A protein surface made of helices and loops poses a chemical problem: a binder must cover its nonpolar groups without leaving charges or backbone amides stripped of water and unpaired. Here the surface belonged to an asymmetrical bis(5'-nucleosyl)-tetraphosphatase from Dikarya, and the binder was a nanobody. All structures and outcomes came from computation, not from experiment.

Target sequence: MPKQLYFSKFPVGSQVFYRTKLSAAFVNLKPILPGHVLVIPQRAVPRLKDLTPSELTDLFTSVRKVQQVIEKVFSASASNIGIQDGVDAGQTVPHVHVHIIPRKKADFSENDLVYSELEKNEGNLASLYLTGNERYAGDERPPTSMRQAIPKDEDRKPRTLEEMEKEAQWLKGYFSEEQEKE

Starting nanobody: QVQLQESGGGLVQAGESLRLSCAASGGTSSIALMGWFRQAPGKEREFVASIYVFSSTTYAMDFVKGRFTISRDNSKNTLYLQMNSLKPEDTAVYYCAALRRVGYVDRAEYYDYWGQGTQVTVSS

Numbering runs sequentially along each chain, not by an antibody scheme. Each candidate was made by editing the baseline, the best nanobody so far.

In the first candidate, with R101->P and G103->S in CDR3, predicted recognition of the target was far poorer than in the baseline. R101 had hydrogen-bonded to the target's K72 backbone and rested against its Y174, while the G103 backbone had bonded to target K104. The candidate could not be placed reliably, and either edit may have distorted the loop.

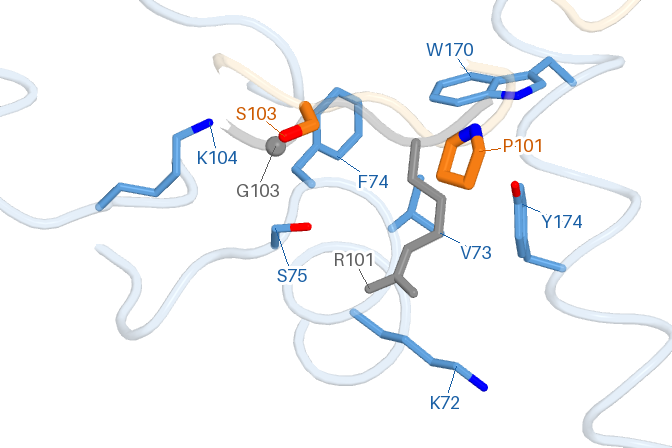
R101->P and G103->S overlaid on the earlier pose near target K72, K104 and Y174, with old side chains gray, new ones orange and target residues blue. The close-ups each come from a single predicted structure, whose polar contacts are dashed; the text follows the consensus of the predictions, so the two can differ.

The short version for F54->N with Y59->R in CDR2: far worse predicted binding. F54 had lain against target K166, E167 and W170, and Y59 against target M146. Both aromatic rings gave way to polar groups, and no dependable pose emerged.

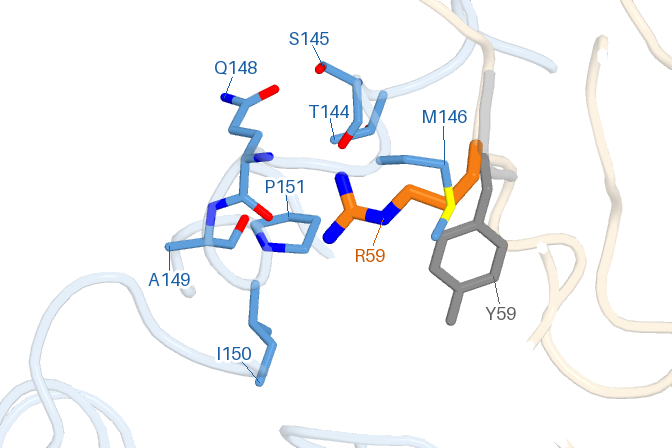
Y59->R overlaid on the earlier pose near target T144, M146 and Q148.

Relative to the baseline, the candidate with T58->L in CDR2 was predicted to bind better. Threonine had only grazed the target loop from R141 to T144, whereas leucine settled against its P143, plausibly because a longer nonpolar side chain suits a proline ring. This candidate became the baseline.

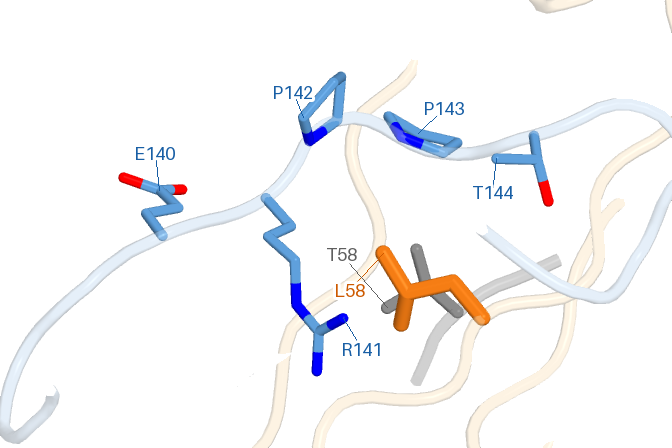
T58->L beside target R141, P143 and T144.

With T57->W in CDR2 and R101->T, predicted affinity was about the same as the baseline's. Tryptophan extended the contact at position 57 from target P34 to I32 and L33. However, T101 kept target V73 but lost Y174, and the binder's Y52 left target P34. Gains and losses may have cancelled, and neither edit was kept.

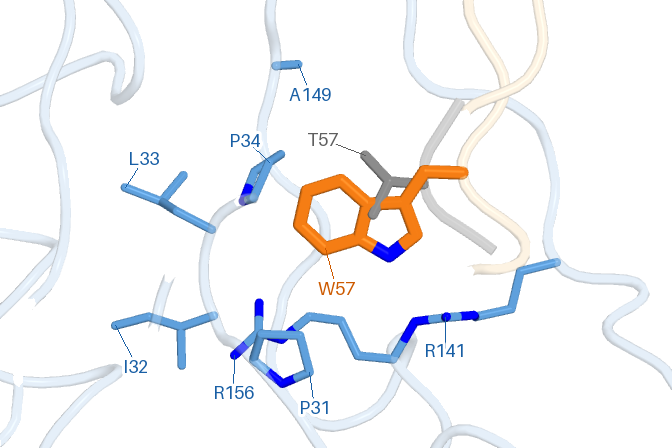
T57->W beside target I32, L33 and P34.

When introduced together, T57->W and the CDR3 edit L99->G improved predicted binding. W57 spread across target P31 to P34 and reached R156, although binder Y52 lost target P34 and binder R101 lost target Y174. Neither residue at 99 made steady contact, so any effect there was presumably indirect, perhaps through loop shape. Both edits entered the baseline.

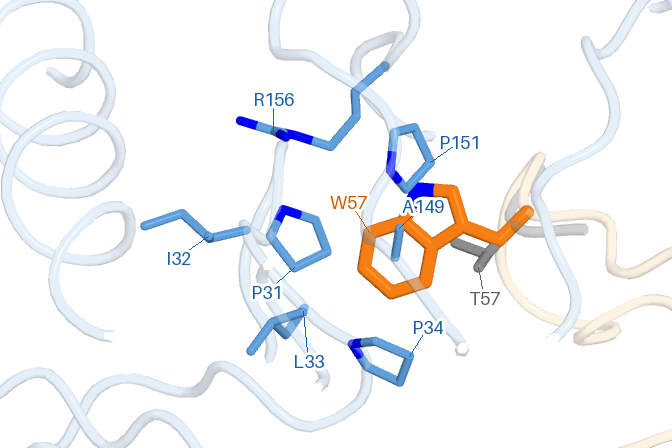
T57->W beside target P31 to P34 and R156.

The binder was next altered by W57->I and, in CDR3, R100->Y. Its modelled grip was thereby loosened. Isoleucine merely brushed target P34, and position 100 kept its backbone hydrogen bond to target Y174 but lost that to W170. Bonds from binder A60 to target T144 and from binder V102 to target S75 also vanished, leaving no single culprit.

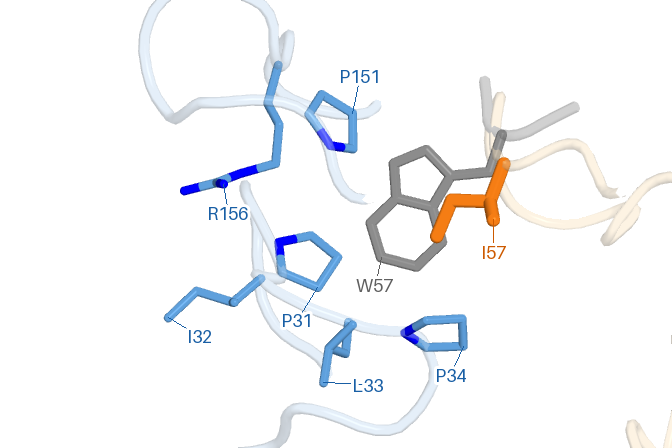
W57->I beside target P31 to P34 and R156.

In the A32->F candidate, predicted recognition was far poorer than in the baseline. This CDR1 alanine had sat against target W170, and with phenylalanine no credible complex formed. A space that accommodated a methyl group probably had no room for a ring.

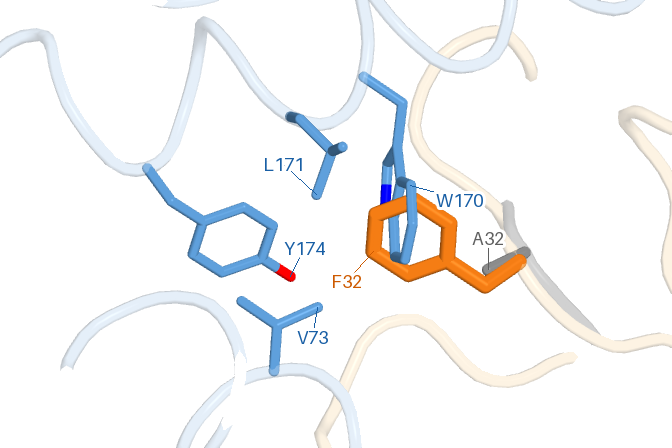
A32->F overlaid on the earlier pose near target V73, W170 and Y174.

For W57->T with L58->T, the computed result was little change in binding. Position 57 lost all steady contact, while T58 retained a backbone hydrogen bond to target T144. The baseline stood, but this candidate differed from the starting nanobody only by L99->G, hinting that the glycine mattered more than the contacts suggested.

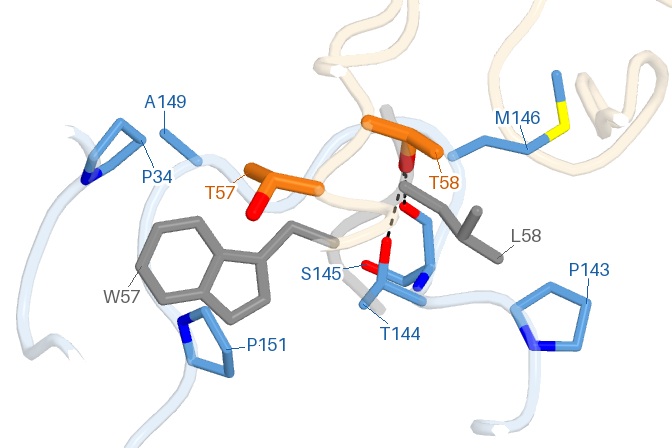
W57->T and L58->T near target P34, P143 and T144.

Relative to the baseline, the candidate with L58->F and Y59->H was expected to bind about the same. The pose shifted: F58 met target P143 and H59 met target Q148, while the backbone bonds from binder positions 58 and 60 to target T144 disappeared. New side-chain contacts may have offset the lost bonds, and the edits were dropped.

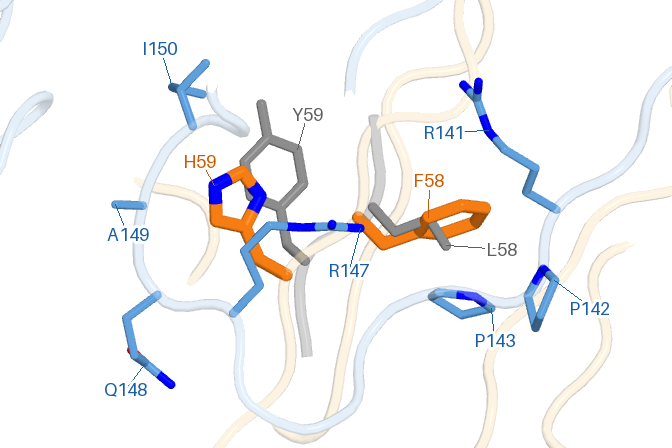
L58->F and Y59->H near target P143 and Q148.

With S30->L in CDR1 and F54->N, computed affinity was far lower, and no trustworthy pose was found. S30 had only skimmed target W170, whereas F54 had been well seated against the same helix. Asparagine at 54 had now accompanied both this loss and an earlier one, making it the stronger suspect, though it was never tested alone.

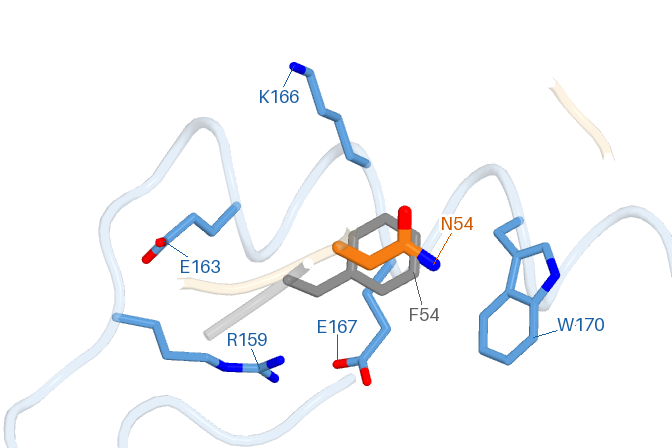
F54->N beside target K166, E167 and W170.

Introduced by itself, V102->K in CDR3 severely impaired predicted binding. Valine had rested on target F74, with backbone hydrogen bonds to target V73 and S75. The candidate had no reliable placement, probably because a long, charged side chain fitted badly in this nonpolar recess.

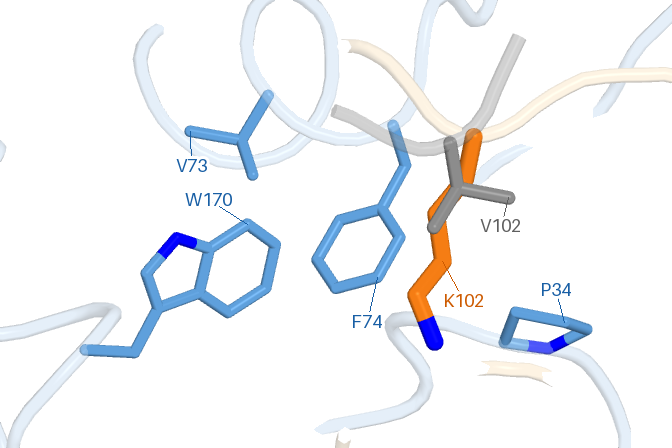
V102->K beside target V73, F74 and W170.

The edits F54->L and V102->T greatly loosened the modelled grip, and the pose again became uncertain. Leucine lacked the flat ring that had met target K166, E167 and W170, while threonine brought a hydroxyl toward target F74. Either change could have been responsible.

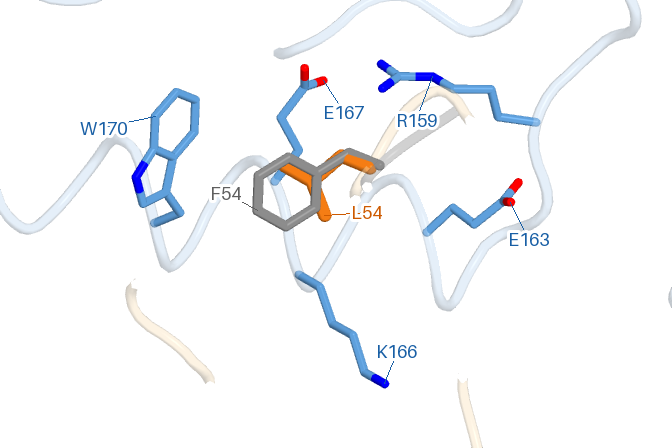
F54->L overlaid on the earlier pose near target K166, E167 and W170.

With Y59->W and the CDR3 edit D106->V, predicted recognition roughly equalled the baseline's. Position 59 remained at the fringe of the interface, V106 gave up the aspartate's contact with target M146, and hydrogen bonds from binder L58 and A60 to target T144 were lost. The contacts did not explain why this cost so little. The baseline was unchanged.

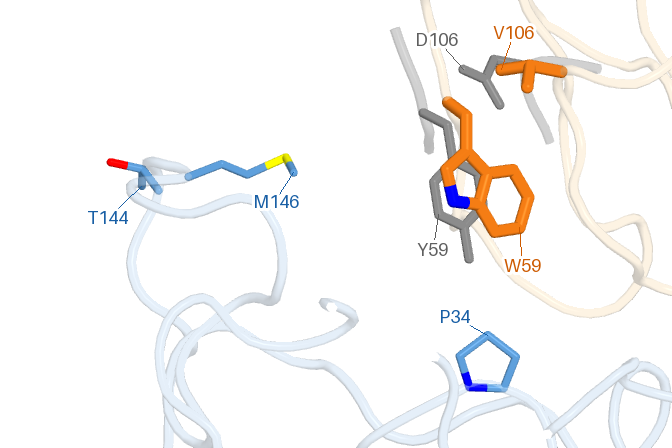
Y59->W and D106->V near target P34, T144 and M146.

The short version for S55->G in CDR2 with V102->P: better predicted binding. Glycine largely withdrew from target R159. Proline gave up the backbone bonds to target V73 and S75 but nestled against both F74 and W170, and binder R101 regained target Y174. A compact, rigid ring plausibly suited the aromatic recess, although the glycine may also have contributed. Both edits were carried forward.

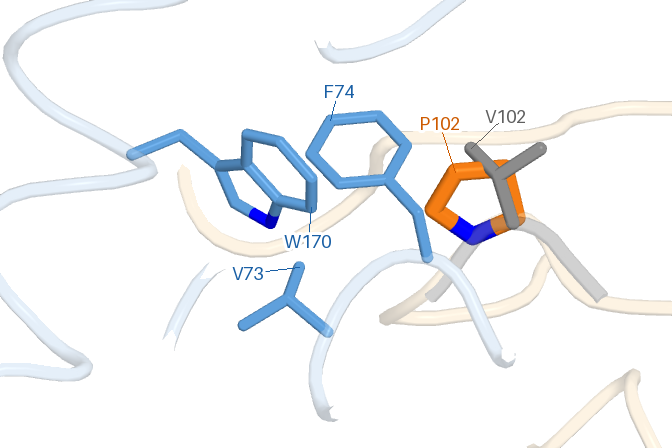
V102->P beside target V73, F74 and W170.

Relative to this baseline, the candidate with Y59->I and P102->T was predicted to bind far worse. T102 kept target F74 and bonded to S75 but lost W170. Binder positions 47, 59 and 61 all left target M146, and binder A60 lost its bond to target T144. Both patches were disturbed, so neither edit could be singled out.

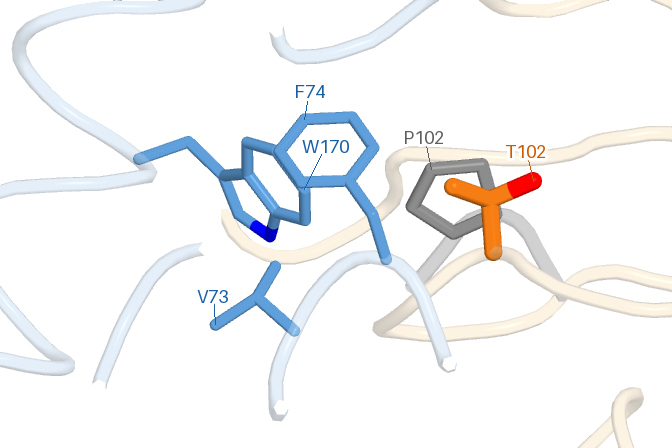
P102->T beside target V73, F74 and W170.

The best design overall therefore carried S55->G, T57->W, T58->L, L99->G and V102->P. It was predicted to bind far better than the starting nanobody, with a confidently modelled interface.

Final sequence: QVQLQESGGGLVQAGESLRLSCAASGGTSSIALMGWFRQAPGKEREFVASIYVFGSWLYAMDFVKGRFTISRDNSKNTLYLQMNSLKPEDTAVYYCAAGRRPGYVDRAEYYDYWGQGTQVTVSS

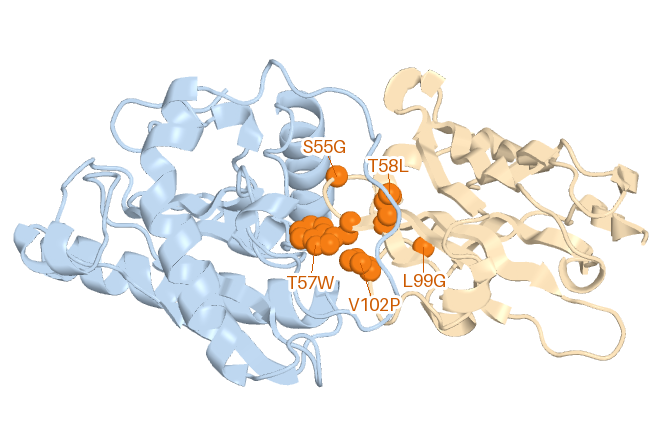
The final complex, with the target pale blue, the binder pale orange and side chains that differ from the start as orange spheres.

The predictions favored a close fit around target F74 and W170, supplied by a small side chain at binder position 32, phenylalanine at 54 and a compact nonpolar residue, best seen with proline, at 102. Binder R101 bordered this patch at target K72, V73 and Y174, though threonine was tolerated in one pairing. A second patch, the target loop from P143 to M146, accepted binder L58, the A60 backbone and a cluster including F47, Y59 and M61, and was more forgiving. Binder W57 covered the target loop around P34 but did not appear essential, while glycine at 99 may have helped indirectly. The predictions argued most directly against bulk at 32 and lysine at 102 and, from paired edits only, against threonine at 102, loss of the ring at 54, and proline at 101 combined with serine at 103.